User: The target is a MobA-like NTP transferase domain-containing protein from Micrococcales: MSHKRYVIMANGRGTRWGSHLGIPKQLIEIEGETLLRRIVRQVSQFDPTAEVVISSGDPRHETEGAVRYVPLRNEIELDRFVEELITNNTCFLYGDTYYSDEAIRIIVRAASQGVAFFGDERSIVGVSCHDESLFRHHLQNVRDAFAARQIENCIGWQVYQSFVGRLFDDIEIGDYFVRLDERMTCGFNSPEDLRKFIDVMGRDFDVSASN

The starting design is a 94-residue minibinder: MDEIEEFMEEMWQEFMSMAIDLYEKIKRGDVTQKDQREFIRESFKIREKLRDEFEEEYDEDDEDYDEVLDQLAELFKEMNKIAFRITQLFERRR

Modelled complex:
């Protein structure tokens, strides 16, 4: 049985969110916790012996309960799937995403023999790998296609599309994809996403963007 | 129990030796990002050894499974605390 590792991906290249608000989006606070702190707490709650890693070159992402790792590569978006951290039991989570407790529970406890993708048609919010060789193969396939200019994006969607043997412009989900209810997660890509989250969820949460 | 406890102590001492070595490099101003990466990656290997040993000797049917699992979790929490503090020192000394 392989050691369970969770990699919270927080090494994005752009500063669009942080530059506009003066803070990185991973440091938005919900009920007194940053998104990173919240994810670390949630993973540790459901898997107490988990190895929790935050992949980031930003020292502001230091979070108690996790170990920060600075990736060797950060040249393209695909590099967020940090190759030197992949094992036969590695789960990637997104550091700019709000997860409900139920979402993390589903992701943490999902049984898989290969690779599973979590989310819905709007976004992938988790990728669990139980077959290192297979996952690396599809990462390389996407890397090669991107380098050859056959695709314009090299994010989780292209990895999923490679996995299921679909054309890279096909966003239909099916096999290897575990659908999460749309209310279980929320990504913060812009200030408008934060306002929408507050409007929908704010009655049950104390949400702030700290300086 | 005694065997896993001895292994946990051995792995803790190996982790602390690496942590002290990195700390001394930080104090001297003789530390690089590569040194910090190596420390973190080697600490991952220690955790893998601990989990592998635990899983080889215990399953969910063993009477002390939960007790030993709790001990392992607590050891990992202590390793996390040290790694966090050393990384903070590393960032402030660069």
């Amino acid at each position: 049985m392989s050691h369970k590792r969770y990699v919270i991906m927080a090494n994005g290249r752009g500063t669009r969110w942080g530059s506009h608000l003066g803070i990185p989006k991973q440091l938005i606070e919900i009920e007194g916790e940053t998104l990173l702190r919240r994810i670390v707490r949630q993973v540790s709650q459901f898997d107490p012996t988990a190895e929790v890693v935050i992949s980031s070159g930003d020292p502001r992402h230091e979070t108690e309960g996790a170990v920060r790792y600075v990736p060797l590569r950060n040249e393209i978006e695909l590099d967020r799937f940090v190759e030197e951290l992949i094992t036969n039991n590695t789960c990637f989570l997104y550091g700019d995403t709000y997860y409900s407790d139920e979402a993390i529970r589903i992701i943490v406890r999902a049984a898989s023999q290969g690779v599973a993708f979590f989310g819905d048609e709007r976004s992938i919010v988790g990728v669990s790998c139980h077959d290192e060789s297979l996952f690396r193969h599809h990462l390389q396939n996407v890397r090669d296609a991107f380098a050859a200019r056959q695709i314009e994006n090299c994010i989780g969607w292209q990895v999923y599309q490679s996995f299921v043997g679909r054309l890279f412009d096909d966003i239909e989900i099916g096999d290897y994809f575990v659908r999460l209810d749309e209310r279980m997660t929320c990504g913060f890509n812009s200030p408008e996403d934060l306002r929408k989250f507050i409007d929908v969820m704010g009655r049950d949460f104390d949400v702030s963007a700290s300086n | 129990m005694d065997e896993i406890e001895e292994f946990m102590e051995e792995m803790w001492q190996e982790f602390m030796s690496m942590a002290i070595d990195l700390y001394e490099k930080i104090k001297r101003g003789d530390v690089t990002q590569k040194d910090q990466r190596e420390f973190i990656r080697e600490s991952f290997k220690i955790r893998e050894k601990l989990r592998d040993e635990f899983e080889e000797e215990y399953d969910e049917d063993d009477e002390d499974y939960d007790e030993v699992l709790d001990q392992l979790a607590e050891l990992f929490k202590e390793m996390n605390k040290i790694a966090f503090r050393i990384t903070q020192l590393f960032e402030r000394r660069r």

Where do they meet?

Expert: Binder helix 2 crosses the target's strand residues R5, E51, V53, V67 and Y69 and reaches its N-terminus. Helix 3 runs from the target's P48 and T49, past its E62–A66 loop, to its P59 and R68. All structures and binding effects here are computed, not measured, and may be mistaken.

User: What does the binder mutation T87->S do?

Expert: It brings a large predicted gain. In helix 3, threonine only rests against the target's E62, whereas serine hydrogen-bonds to it. Shedding the methyl group probably frees the hydroxyl to face the carboxylate. This candidate becomes the parent sequence.

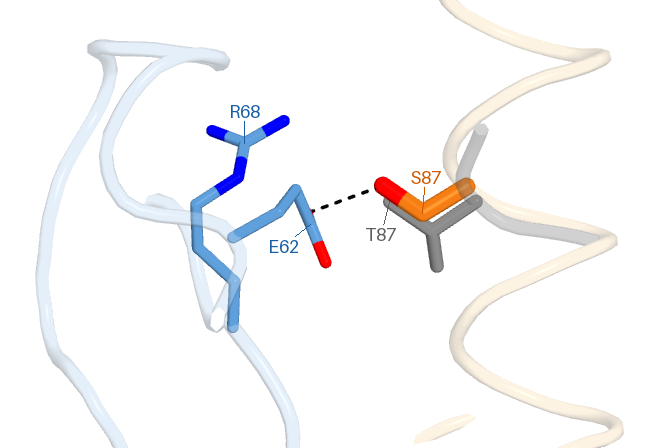
T87->S, with the old side chain gray, the new one orange and target residues E62 and R68 blue. These views use one predicted model apiece and draw its polar contacts as dashes; some don't hold up in repeat predictions, and the text doesn't count them.

User: What about R37->P, E48->P, F84->Q and S87->T together?

Expert: That is a far poorer predicted binder, so the parent stays. Q84 finds the target's loop backbone, but P37 loses arginine's hydrogen bonds to the backbone of target V70 and P71, and T87 gives up the bond to E62. Prolines may also distort helix 2.

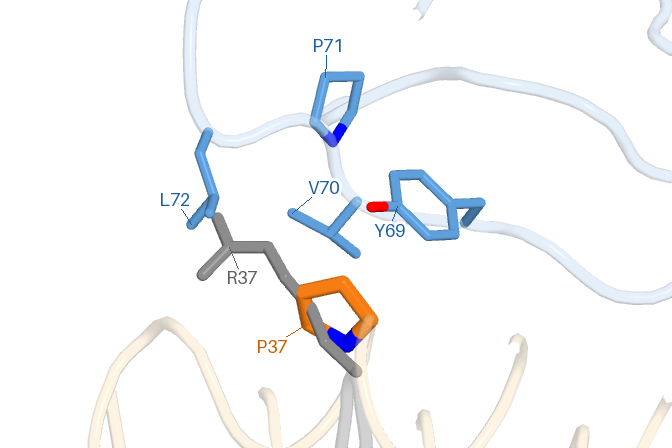
R37->P beside target Y69, V70, P71 and L72.

User: And N80->T with F84->Y?

Expert: The pair is expected to enhance affinity and is carried forward. In helix 3, T80 trades a hydrogen bond to the target's G65 backbone for contact spanning G65 and A66. Y84 extends the ring's reach from target E62 to T63 and E64. Broader coverage of this loop may explain it, though neither mutation is tested alone.

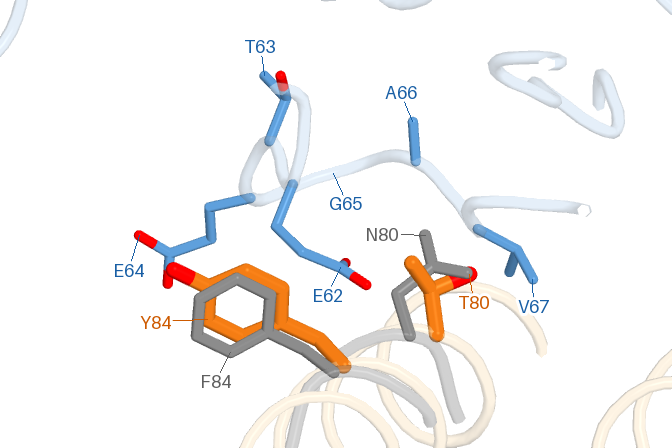
F84->Y and N80->T along target residues E62 to V67.

User: How do R37->W and I40->Y fare?

Expert: They give a large predicted loss, with no reliable docking, and are dropped. The parent's R37 and I40 both touch target Y69, with R37 also bonding to V70's backbone and I40 meeting V67. Bulky rings may not fit there.

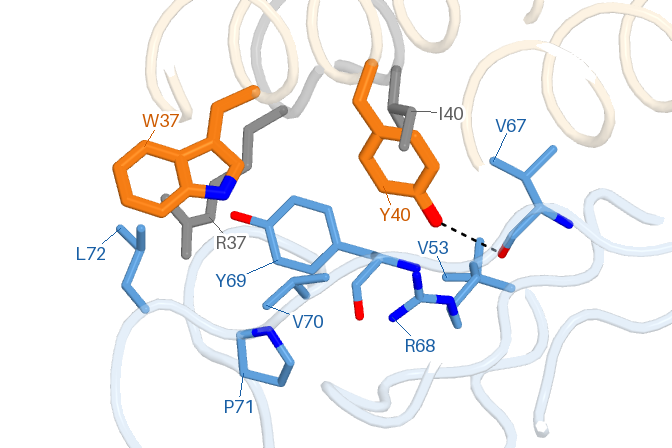
R37->W and I40->Y near target V67, Y69, V70 and L72.

User: What happens with S87->G?

Expert: It is expected to reduce affinity, so serine stays. Glycine has no hydroxyl to bond with target E62 and hardly reaches it; it also tends to destabilize helices.

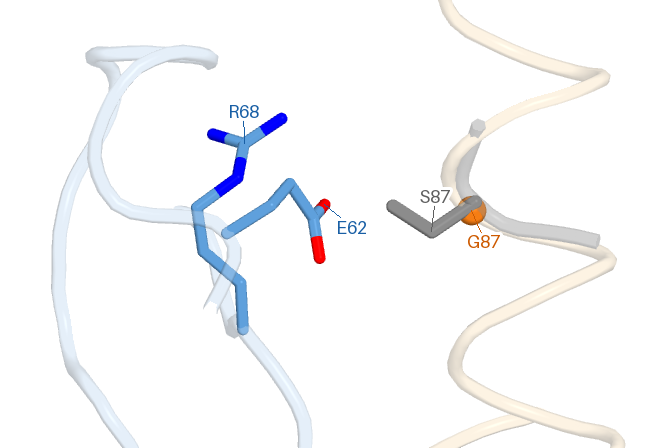
S87->G opposite target E62 and R68.

User: How about Q33->A with E55->V?

Expert: This candidate is a much poorer predicted binder and is set aside. At opposite ends of helix 2, V55 sits closer to target M1, but A33 lacks glutamine's contact with target V70. The binder's R51 also loses its hydrogen bond to target T49. Those losses plausibly outweigh the added contact.

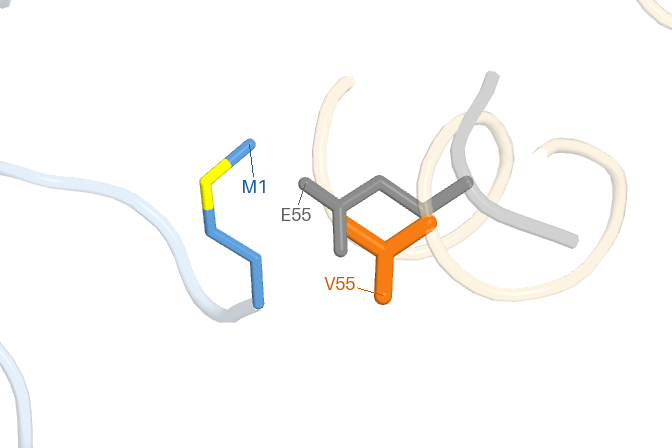
E55->V next to target M1.

User: Does D21->E matter?

Expert: Predicted binding is essentially unchanged, and the parent stays. Both acids sit in helix 1, without lasting contact with the target.

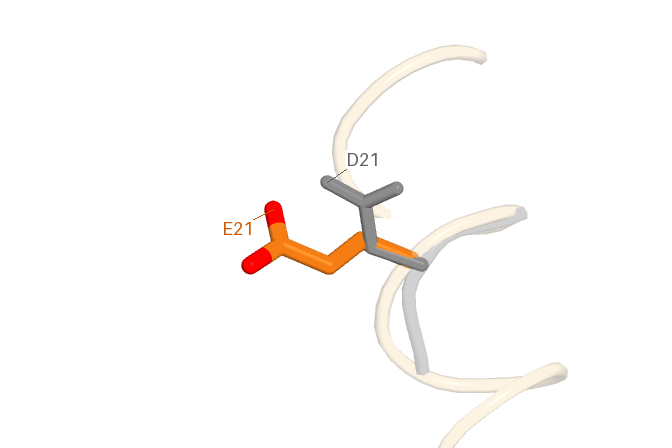
D21->E, with no target residue near enough to draw.

User: What of E48->Q, L69->H, T80->H and E91->D?

Expert: A large predicted loss rules them out, although Q48 and H80 add hydrogen bonds to the target's backbone. D91 keeps the salt bridge to target R68 but lies near target E62, where like charges may repel. H69 also places a polar ring where leucine met target T49. No single cause is isolated.

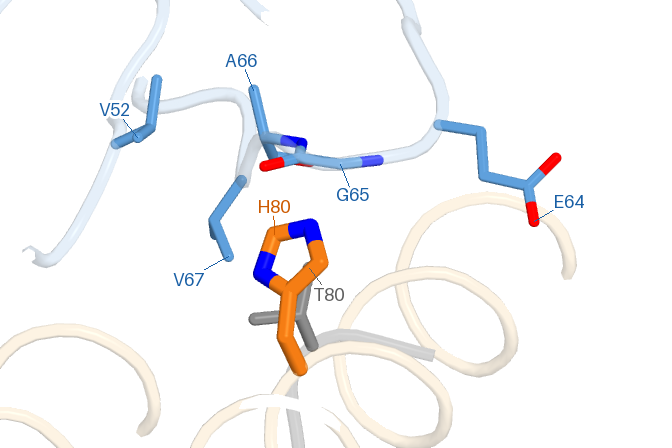
T80->H beside target E64, G65, A66 and V67.

User: And A73->S with S87->A?

Expert: These are expected to reduce affinity sharply and are not kept. S73, in helix 3, adds a hydrogen bond to the backbone of target P48. However, A87 cannot bond to target E62, and the binder's R51 lets go of target T49, which together may cost more.

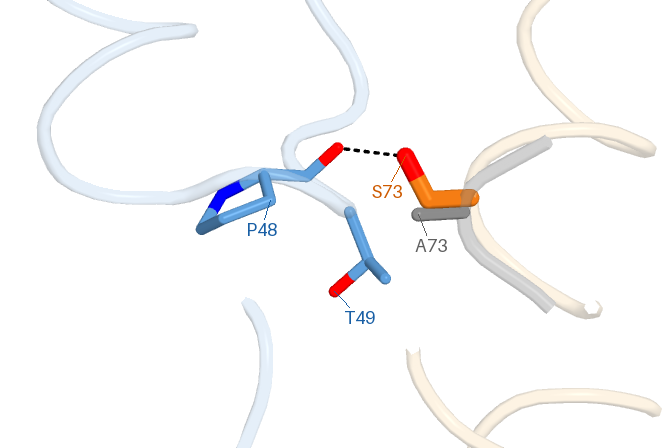
A73->S near target P48 and T49.

User: What do F44->R, R51->Q, T80->R and Y84->H do?

Expert: They make a far poorer predicted binder, with no dependable placement, so the parent stands. Its F44, midway along helix 2, lies against target R5, E51, V53 and L85. Arginine may suit that partly hydrophobic patch badly, but the other mutations also alter residues touching the target.

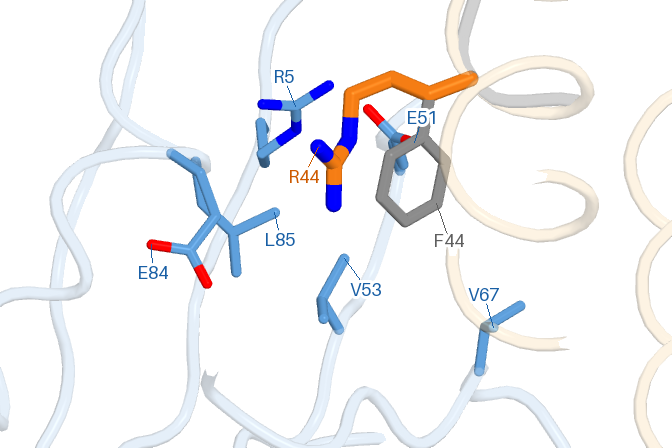
F44->R overlaid on the parent's pose, among target R5, E51, V53 and L85.

User: How about F44->Y, E48->D, S87->T and E91->Q?

Expert: The result is a large predicted loss and an uncertain binding position, so none is kept. Q91 lacks the charge for a salt bridge with target R68, T87 reverses the earlier serine mutation, and Y44 may bury a hydroxyl. Their separate effects are unknown.

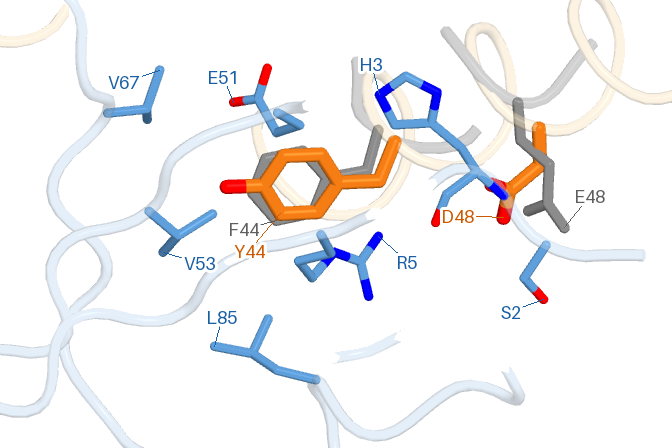
F44->Y and E48->D near target H3, R5, E51 and V53.

User: What about R37->F with R51->H?

Expert: This is a poorer predicted binder and is discarded. F37 still touches target Y69 and reaches E84, but loses L72 and the V70 backbone bond. H51 shifts from target T49 toward M1 and S2. Despite new hydrogen bonds elsewhere, the long arginines seem better suited.

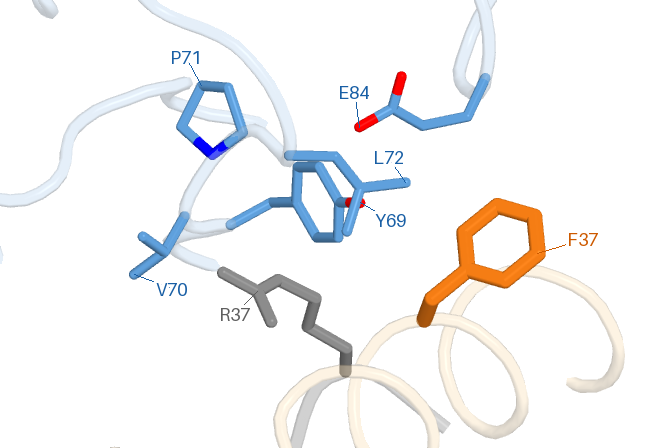
R37->F among target Y69, V70, L72 and E84.

User: And R47->M with E55->I?

Expert: Affinity is expected to fall steeply, with no trustworthy complex predicted, so the parent remains. In helix 2, R47 lies against target E51, while E55 only grazes target M1. Removing a positive charge beside that acid is one possible cause.

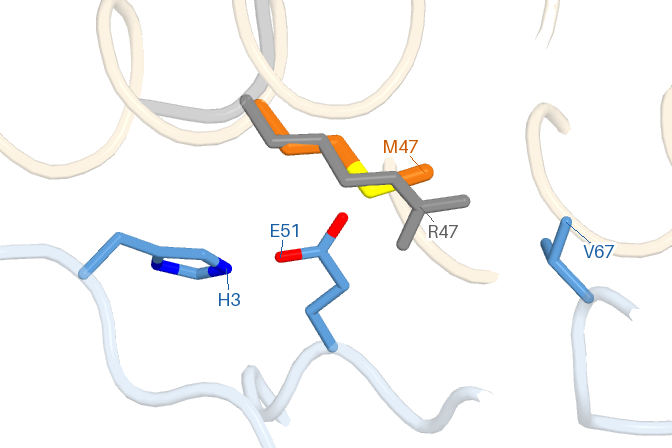
R47->M overlaid on the parent's pose, near target H3, E51 and V67.

User: What comes of E55->W and E91->R?

Expert: They produce a large predicted loss and are dropped. W55 still only brushes target M1. R91 retains contact with target P59 but loses the salt bridge to R68, which a positive charge would likely repel. The binder's R51 gains a salt bridge with target E51, apparently too little to compensate.

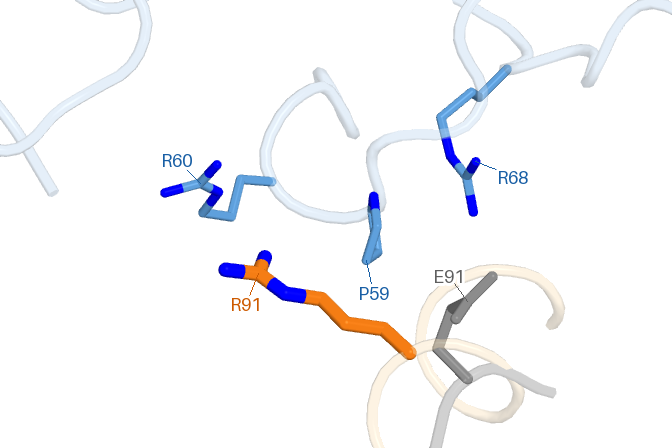
E91->R near target P59, R60 and R68.

User: What does E48->K do?

Expert: It makes no appreciable difference to predicted affinity, so E48 stays. Either side chain leans on target H3 from helix 2, suggesting that charge matters little here.

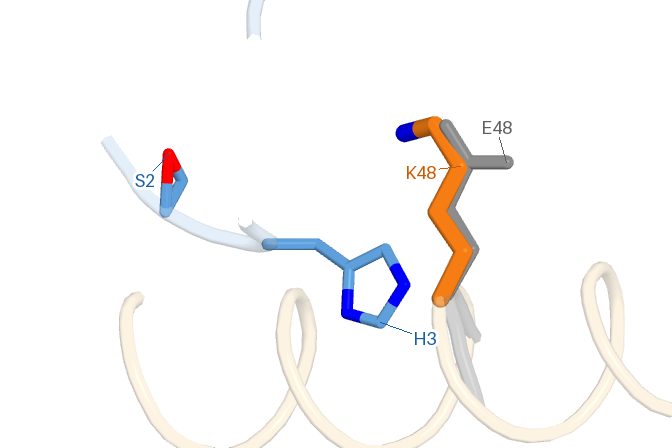
E48->K beside target S2 and H3.

User: How do R37->L, I40->Y, F44->K and L69->T fare?

Expert: This candidate is a much poorer predicted binder, fails to dock convincingly and is not kept. L37 cannot make arginine's hydrogen bond, Y40 adds bulk by target V67, K44 brings charge toward target V53 and R5, and T69 offers target T49 less surface. Any of these could contribute.

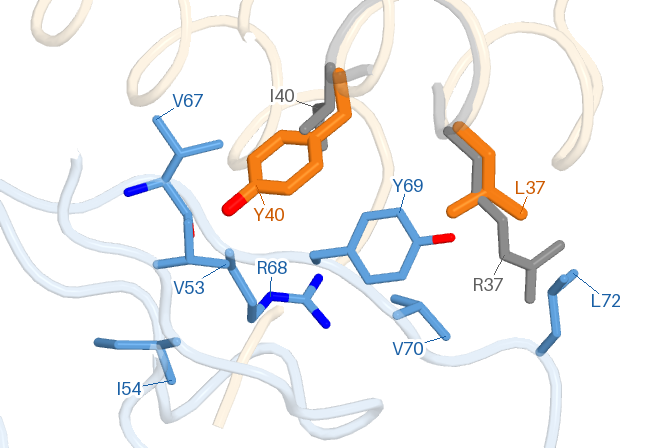
I40->Y and R37->L overlaid on the parent's pose, near target V67, Y69, V70 and L72.

User: And R28->S, R41->F, E57->L and L69->F?

Expert: Together they give a predicted gain and become the parent sequence. In helix 2, F41 gives up a hydrogen bond to the backbone of target E84 but lies against Y69, E84 and L85, the last of which the binder's F44 releases. In helix 3, F69 covers target P48 as well as T49. Positions 28 and 57 stay clear of the target before and after, so added aromatic contact is the likelier explanation, though untested alone.

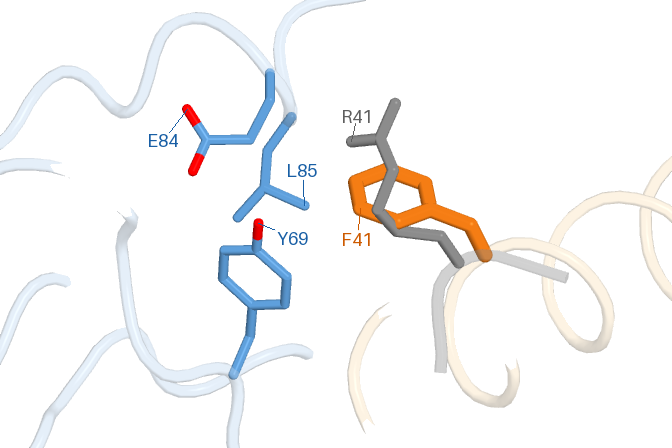
R41->F beside target Y69, E84 and L85.

User: Which design is best overall?

Expert: This one, a far better predicted binder than the start, with a confidently modelled interface. It carries R28->S, R41->F, E57->L, L69->F, N80->T, F84->Y and T87->S: MDEIEEFMEEMWQEFMSMAIDLYEKIKSGDVTQKDQREFIFESFKIREKLRDEFEELYDEDDEDYDEVFDQLAELFKEMTKIAYRISQLFERRR

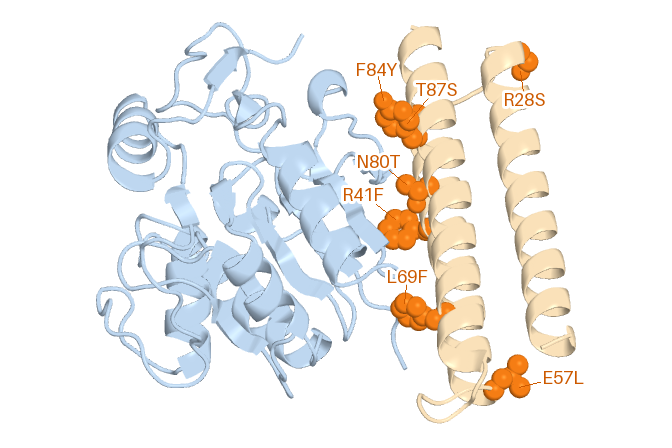
The final complex, target pale blue and binder pale orange, with side chains that differ from the start as orange spheres.

User: What does this target want from a binder?

Expert: The clearest preference in the predictions is for serine at binder position 87, hydrogen-bonding to target E62. The other favored features rest on combined mutations and are less certain.

On helix 3, the predictions favor glutamate at 91 for target R68, threonine at 80 and tyrosine at 84 along the target's E62–A66 loop, and phenylalanine at 69 over its P48 and T49. On helix 2, they favor hydrophobic I40, F41 and F44 across the target's V53, V67, Y69 and L85. Around these sit long polar side chains: Q33 and R37 by target V70, R47 by target E51, and R51 bonding to target T49.

The predictions disfavor threonine, glycine or alanine at 87, charge at 44, tyrosine at 40, prolines in helix 2, and replacing R37 or E91. Extra hydrogen bonds alone do not ensure a predicted gain.